A threonine in a strand near the C-terminus offers both its backbone and its hydroxyl to a binder, amid a hydrophobic patch flanked by aspartates. This site belongs to a VapC family toxin of a type II toxin-antitoxin system from Microbacteriaceae, and the binder was a nanobody. Every structure and binding outcome described here was predicted by computation, and none was measured.

Target sequence: MSGVVIDNSAAVLLSAQATFPLDGAPHYAPELIDIEYASALRKLVMRGTLEASEASQYIEDWSANSLIRCNHTMLLTRIWALRNNITPYDATYVALAEALEVPLVTADRRLAHGAAAYCDVITVGDDGAESL

Starting nanobody: QVQLQESGGGLVQAGGSLRLSCAASGRPISYLTVGWFRQAPGKEREFVAAVRALVGSTYYADSVKGRFTISRDNAKNTVFLQMNSLKPEDTAVYYCAGVQSLNPLTRPSQAKYWGKGTQVTVSS

Predicted complex (target, then binder):
Amino acid sequence: MSGVVIDNSAAVLLSAQATFPLDGAPHYAPELIDIEYASALRKLVMRGTLEASEASQYIEDWSANSLIRCNHTMLLTRIWALRNNITPYDATYVALAEALEVPLVTADRRLAHGAAAYCDVITVGDDGAESL
Amino acid sequence: QVQLQESGGGLVQAGGSLRLSCAASGRPISYLTVGWFRQAPGKEREFVAAVRALVGSTYYADSVKGRFTISRDNAKNTVFLQMNSLKPEDTAVYYCAGVQSLNPLTRPSQAKYWGKGTQVTVSS
Repeated sequence: MSGVVIDNSAAVLLSAQATFPLDGAPHYAPELIDIEYASALRKLVMRGTLEASEASQYIEDWSANSLIRCNHTMLLTRIWALRNNITPYDATYVALAEALEVPLVTADRRLAHGAAAYCDVITVGDDGAESL
Repeated sequence: QVQLQESGGGLVQAGGSLRLSCAASGRPISYLTVGWFRQAPGKEREFVAAVRALVGSTYYADSVKGRFTISRDNAKNTVFLQMNSLKPEDTAVYYCAGVQSLNPLTRPSQAKYWGKGTQVTVSS
């Protein structure tokens, strides 16, 4: 299988840099990413770091993207098996990357560390703090 | 585990050309940002050129722009450095380096995987 799984942290970062999608290869994510993406933008608007009109534009662009959404039901057994090591919110991304045999792209260093035992991880980040 | 192995170094006259290869094993080379660093005697290891993971964008040190070209062949799992118009000051051990990250690779401390190096000697 070619392509990557992208989590919300990478999605938000790459959108802000106008570099999403990364290339012509397929980008996958659990459907949960749509809610996480909207939640992240809402927080940025509430904190005053993003204008509401800009956030609306990001939502419009996001809703029209070519990201392949995968439902969670077929992953639930694996998500549950990972419960002692990774939260279900993060495990849905890890389980998907594992099932598709593609790397997980993330800007979240805690997730990158926790996921490394299960799938290949490619990190991204401008000035990330300590790497795991 | 990723392993990187360089080849293609040697002795060449000034103005000549060489092509270095960096073959990766253990993971697809497209998962890595891969670059070349070089070290001349008595000097610190310096950035030469790199190709970004996934998208494959390339970037170069100012001293080699226009003369060197980096490329990636995913089918061969190999990165190449074509070095043209070589000068005596290009004489160094050339190291292939890699990291599983989309961030630019421009400093040795950013690399996770290193090859053993290949000598390039440019005679006047």

Numbering runs sequentially along each chain and follows no antibody scheme. At the start, CDR3 residues Q100 to N103 ran along the target from V121 to G125, pairing backbones at that threonine, T123. In CDR1, R27 formed a salt bridge with target D120, and Y31 lay against target P103, D120 and I122. In CDR2, L54 and V55 covered target V4, L22, D23 and I122. This design was the initial reference.

The first variant, L to V at position 54, was predicted to bind better and became the reference. The leucine had touched target V4 and I122; the valine kept V4 and met M1 and L22 instead. Binder Y31 also gained target M1, so the shorter side chain may have let both loops settle toward the target's N-terminus.

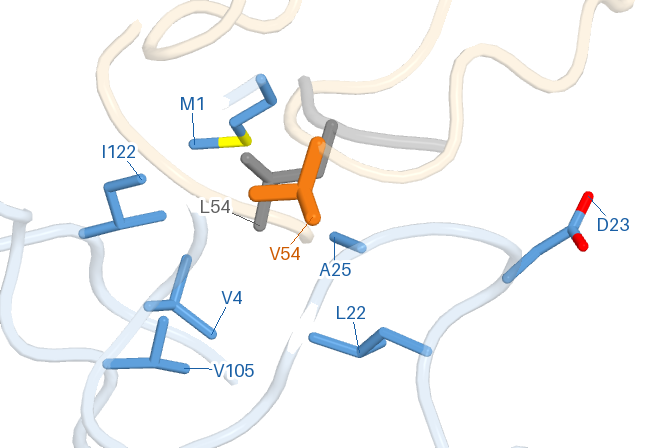
L to V at position 54, with the old side chain gray, the new one orange, and target residues including M1, V4, L22 and I122 blue. Here and below, any dashes link polar atoms that lie close in one sampled model; the description keeps to bonds found in a majority of the models.

R to K at position 27 with N to D at position 103 came out ahead in the prediction, and both mutations were carried forward. The lysine kept the salt bridge to target D120 and added packing against it. The aspartate retained the asparagine's contacts with target V124 and G125 and reached D126, hydrogen bonding to its backbone despite their like charges. Binder S101 also bonded to target D126. Neither mutation can be credited alone.

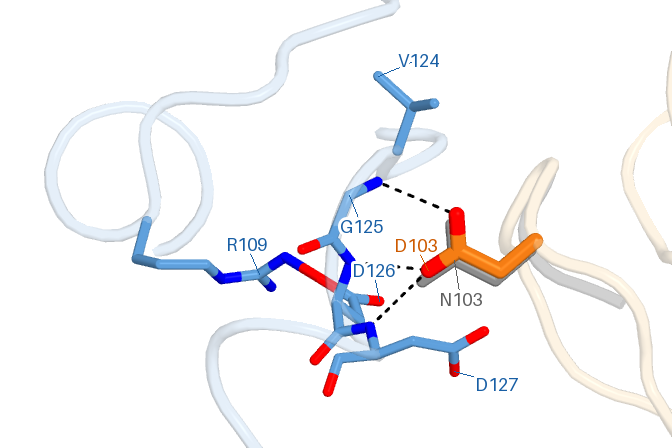
N to D at position 103, beside target V124, G125 and D126.

Predicted binding was much weaker with D to V at position 103. Valine only grazed target G125, and the hydrogen bonds from this position to the G125 and D126 backbone disappeared, as did the bond from binder S101 to target D126. This loop seems to need a polar partner.

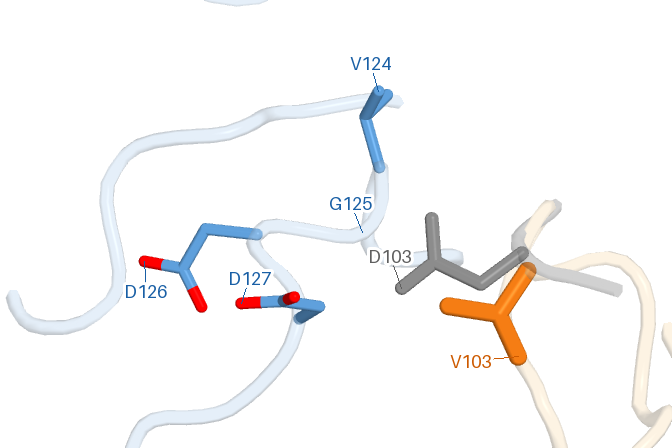
D to V at position 103, with target V124 through D127.

A variant combining Y to H at position 31 and D to E at position 103 came out far behind in the prediction. Histidine kept the packing against target P103 and D120 and added a hydrogen bond to D120. Glutamate still bonded to the target's G125 backbone, but lost V124 and the D126 backbone bond while staying near D126's charge. The repulsion may have been less well compensated, though the histidine could also be responsible.

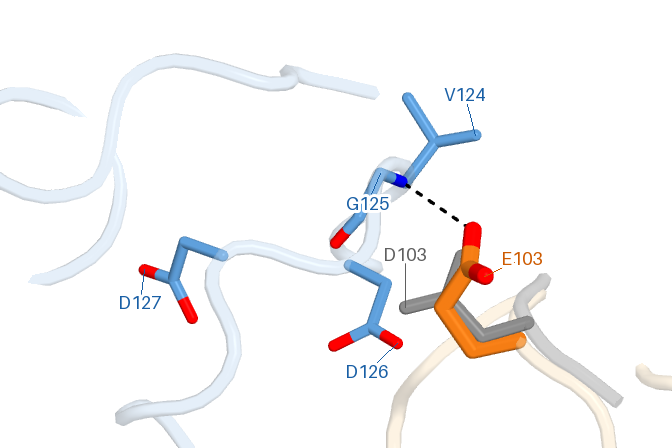
D to E at position 103, near target V124, G125 and D126.

With S to I at position 101, the nanobody was predicted to bind worse. Serine had hydrogen bonded to target T123 and D126, whereas isoleucine merely brushed I122 and T123. The extra hydrocarbon apparently could not make up for the missing hydroxyl.

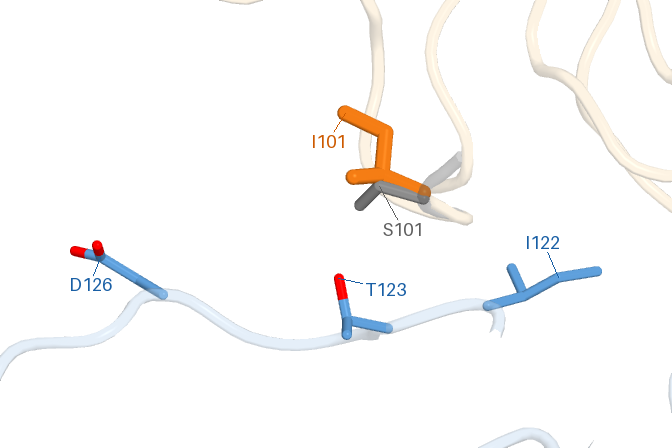
S to I at position 101, with target I122, T123 and D126.

Q to G at position 100 weakened predicted binding. Backbone pairing with target T123 survived, but the glutamine's packing against V121 and I122 and its bond to the V121 backbone were gone. That suggests the side chain contributed beyond the main-chain pairing.

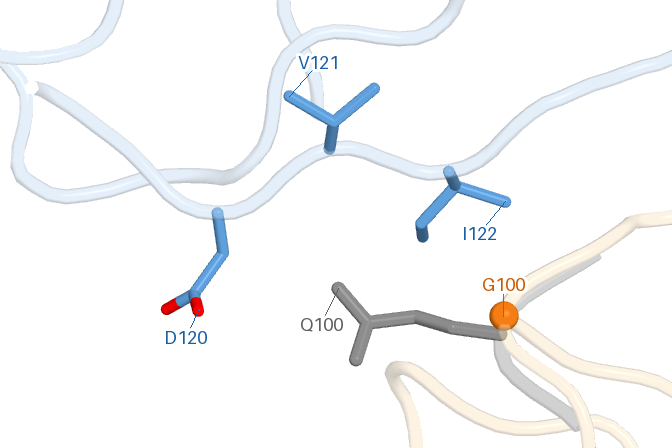
Q to G at position 100, beside target D120, V121 and I122.

Q to M at position 100 strengthened predicted binding, and this variant became the reference. Methionine also gave up the glutamine's side-chain contacts, but it rested against target D120 while its backbone held T123, and binder Y31 regained target I122. A long, flexible side chain could apparently find useful packing here without an amide.

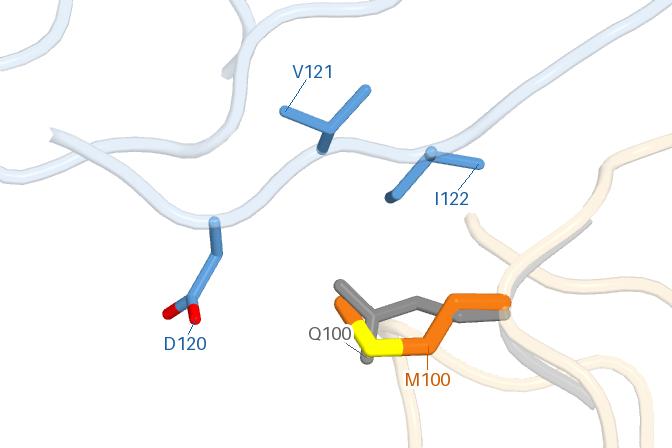
Q to M at position 100, beside target D120, V121 and I122.

Y to T at position 31, together with V to I at position 55, was predicted to bind much worse. The tyrosine had spanned target M1, P103, D120 and I122, a surface the threonine hardly reached. Isoleucine touched target L22 and D23 just as valine had. Loss of the ring is the likelier cause, although the mutations were not separated.

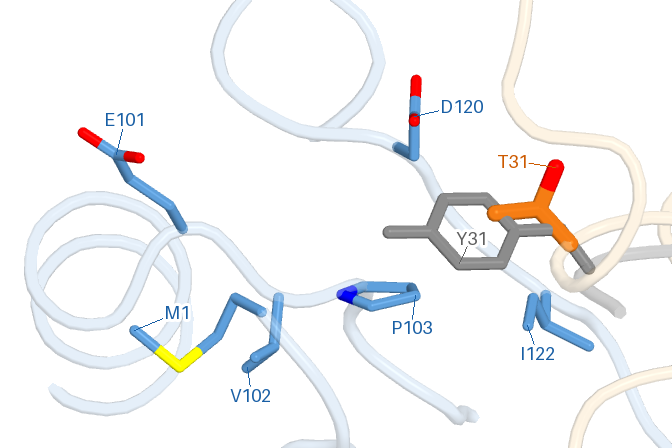
Y to T at position 31, facing target M1, P103, D120 and I122.

The pairing of K to R at position 27 and M to L at position 100 came out behind in the prediction. Arginine preserved the lysine's salt bridge and packing with target D120. Leucine kept the backbone bonds to target T123 but missed D120, and binder Y31 and V54 both lost target M1. Leucine's shorter reach may have mattered, though an effect of the arginine cannot be excluded.

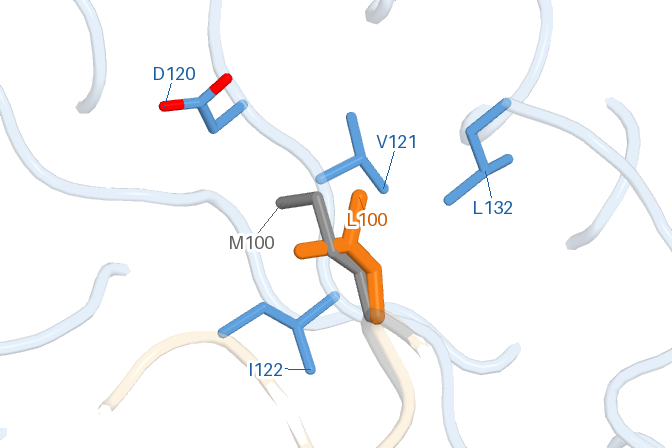
M to L at position 100, with target D120, V121, I122 and L132.

R to N at position 107 left predicted binding essentially unchanged, and the reference stayed as it was. The arginine had only skimmed target D127 and the asparagine made no lasting contact, consistent with a position on the rim of the interface.

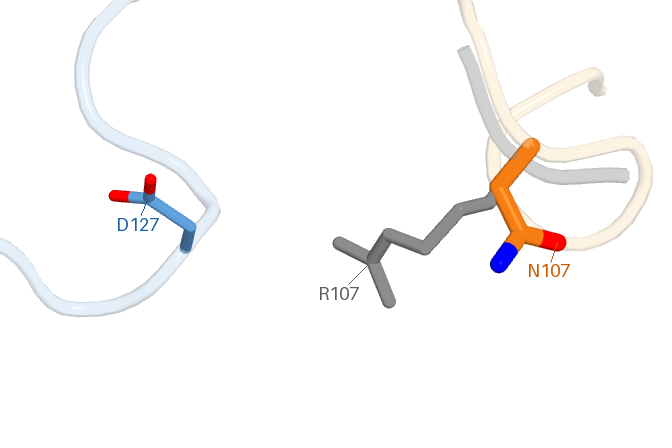
R to N at position 107, with target D127.

For S to F at position 30 with S to L at position 101, predicted binding was far weaker. Binder S30 had scarcely touched target M1, while S101 had hydrogen bonded to target T123. The variant could not be placed reliably, so its contacts offer no explanation, though removing the hydroxyl at 101 had already been unfavorable on its own.

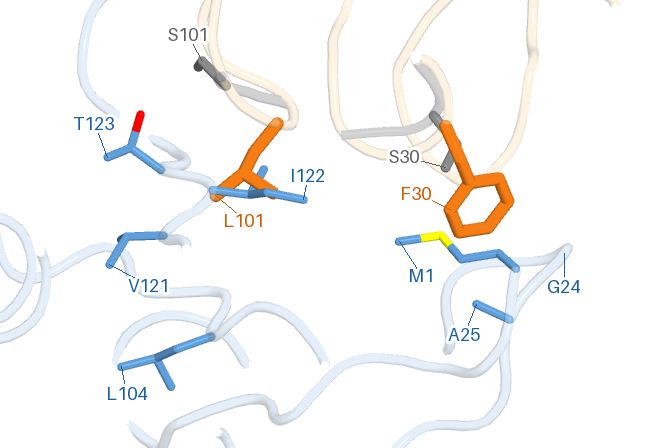
S to F at position 30 and S to L at position 101, laid onto the earlier design's pose near target M1, I122 and T123.

L to F at position 102 came out far behind in the prediction. The leucine had nestled among target L22, I122 and V124. Phenylalanine kept the backbone pairing with target T123 but traded I122 for L14, while binder Y31 and V54 lost target M1, and V54 also lost target L22. The larger ring probably disturbed the seating of the other loops.

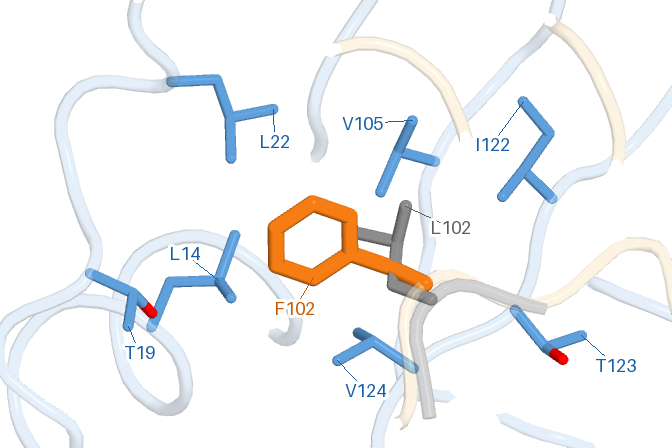
L to F at position 102, among target L14, L22, I122 and V124.

The variant with L to T at position 102 was predicted to bind much worse. Threonine retained target L22, V124 and the T123 pairing but lost I122, and binder D103 slipped off target V124. With a larger and a smaller side chain both missing I122, this patch seems closely matched to leucine.

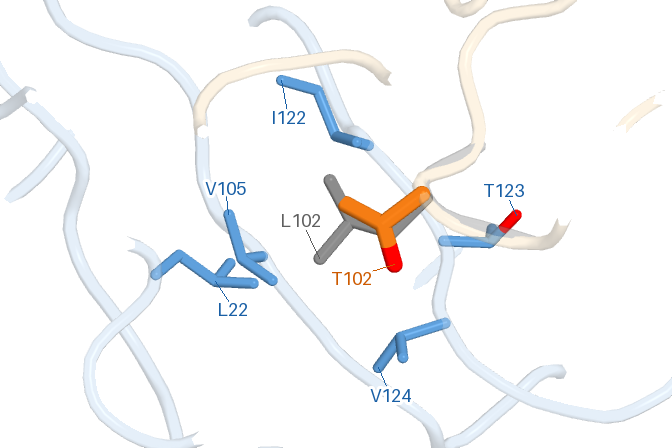
L to T at position 102, among target L22, I122 and V124.

Y to K at position 31 plus R to D at position 107 gave far weaker predicted binding. No dependable binding geometry emerged. Replacing the ring that covered target P103 and I122 with a charged chain is a plausible cause, but an aspartate near target D127 could have contributed.

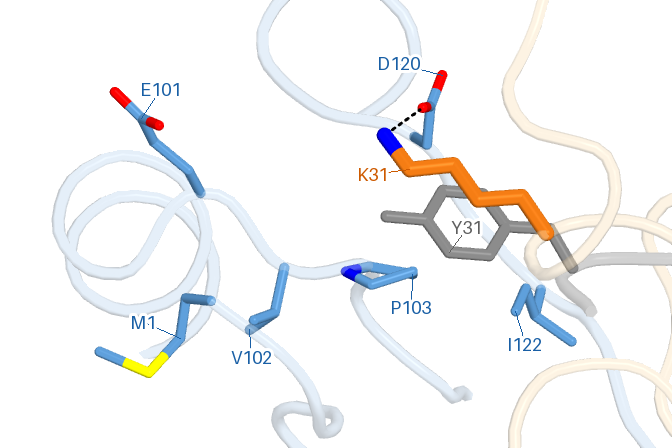
Y to K at position 31, with target M1, P103, D120 and I122.

With S to T at position 30 and Y to S at position 31, the design came out far behind in the prediction. Position 30 lost its marginal touch on target M1, and S31 only grazed target P103 and I122, where the tyrosine had packed. Binder V54 lost target M1 as well. The missing ring is again the likely explanation, though it was not isolated.

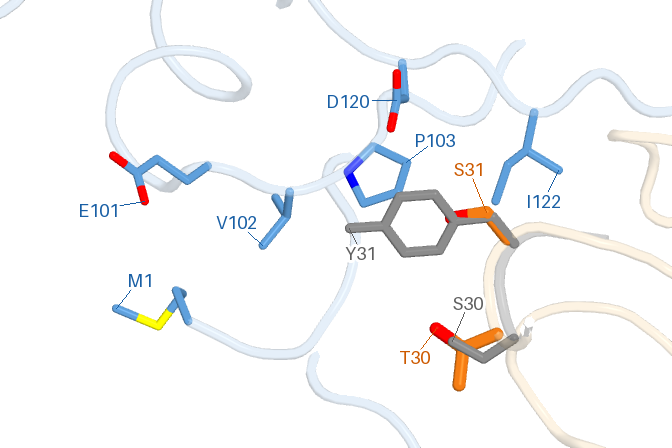
S to T at position 30 and Y to S at position 31, near target M1, P103 and I122.

S to P at position 101 combined with L to R at position 102 was predicted to bind much worse. The pose was too uncertain to read contacts from. Chemically, proline removes the hydroxyl that bonded to target T123 and constrains the backbone, while arginine brings charge to the target's hydrophobic L22, I122 and V124, so either could have disrupted the pairing.

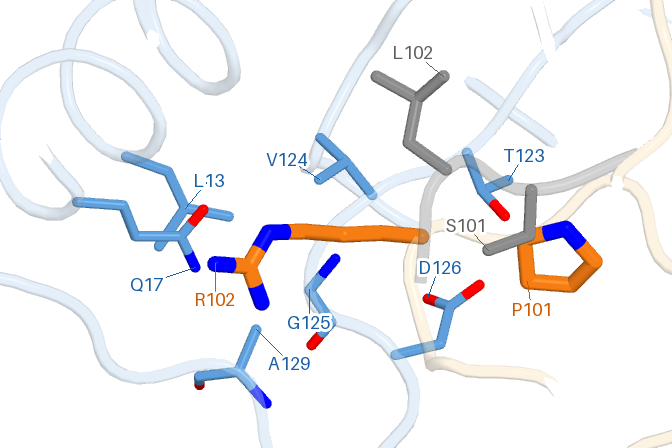
S to P at position 101 and L to R at position 102, laid onto the earlier design's pose near target T123, V124 and G125.

The best design overall carried R to K at position 27, L to V at position 54, Q to M at position 100 and N to D at position 103. It was predicted to bind far better than the starting nanobody, with a confidently modelled interface.

Final nanobody: QVQLQESGGGLVQAGGSLRLSCAASGKPISYLTVGWFRQAPGKEREFVAAVRAVVGSTYYADSVKGRFTISRDNAKNTVFLQMNSLKPEDTAVYYCAGVMSLDPLTRPSQAKYWGKGTQVTVSS

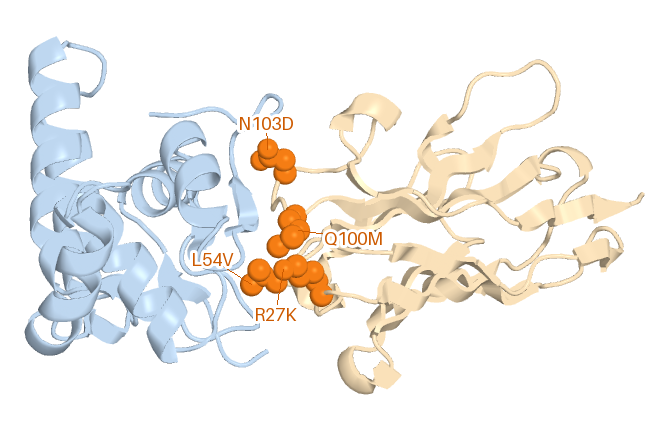
The whole final complex, with the target pale blue, the binder pale orange and the side chains that differ from the start as orange spheres.

Against this target, the predictions favor a CDR3 that pairs its backbone with target T123. Along that stretch of the binder they prefer a long, flexible methionine at 100, a small hydroxyl at 101, a leucine at 102 to fit target L22, I122 and V124, and a short polar side chain at 103, here aspartate, to bond to the target's G125 and D126 backbone. Around it they favor a positive charge at 27 facing target D120, compact hydrophobic residues at 54 and 55, and probably tyrosine at 31, although that residue was only ever changed alongside another. They argue against glycine at 100, hydrophobic replacements at 101 or 103, a bulkier or more polar residue at 102, and small or charged residues at 31.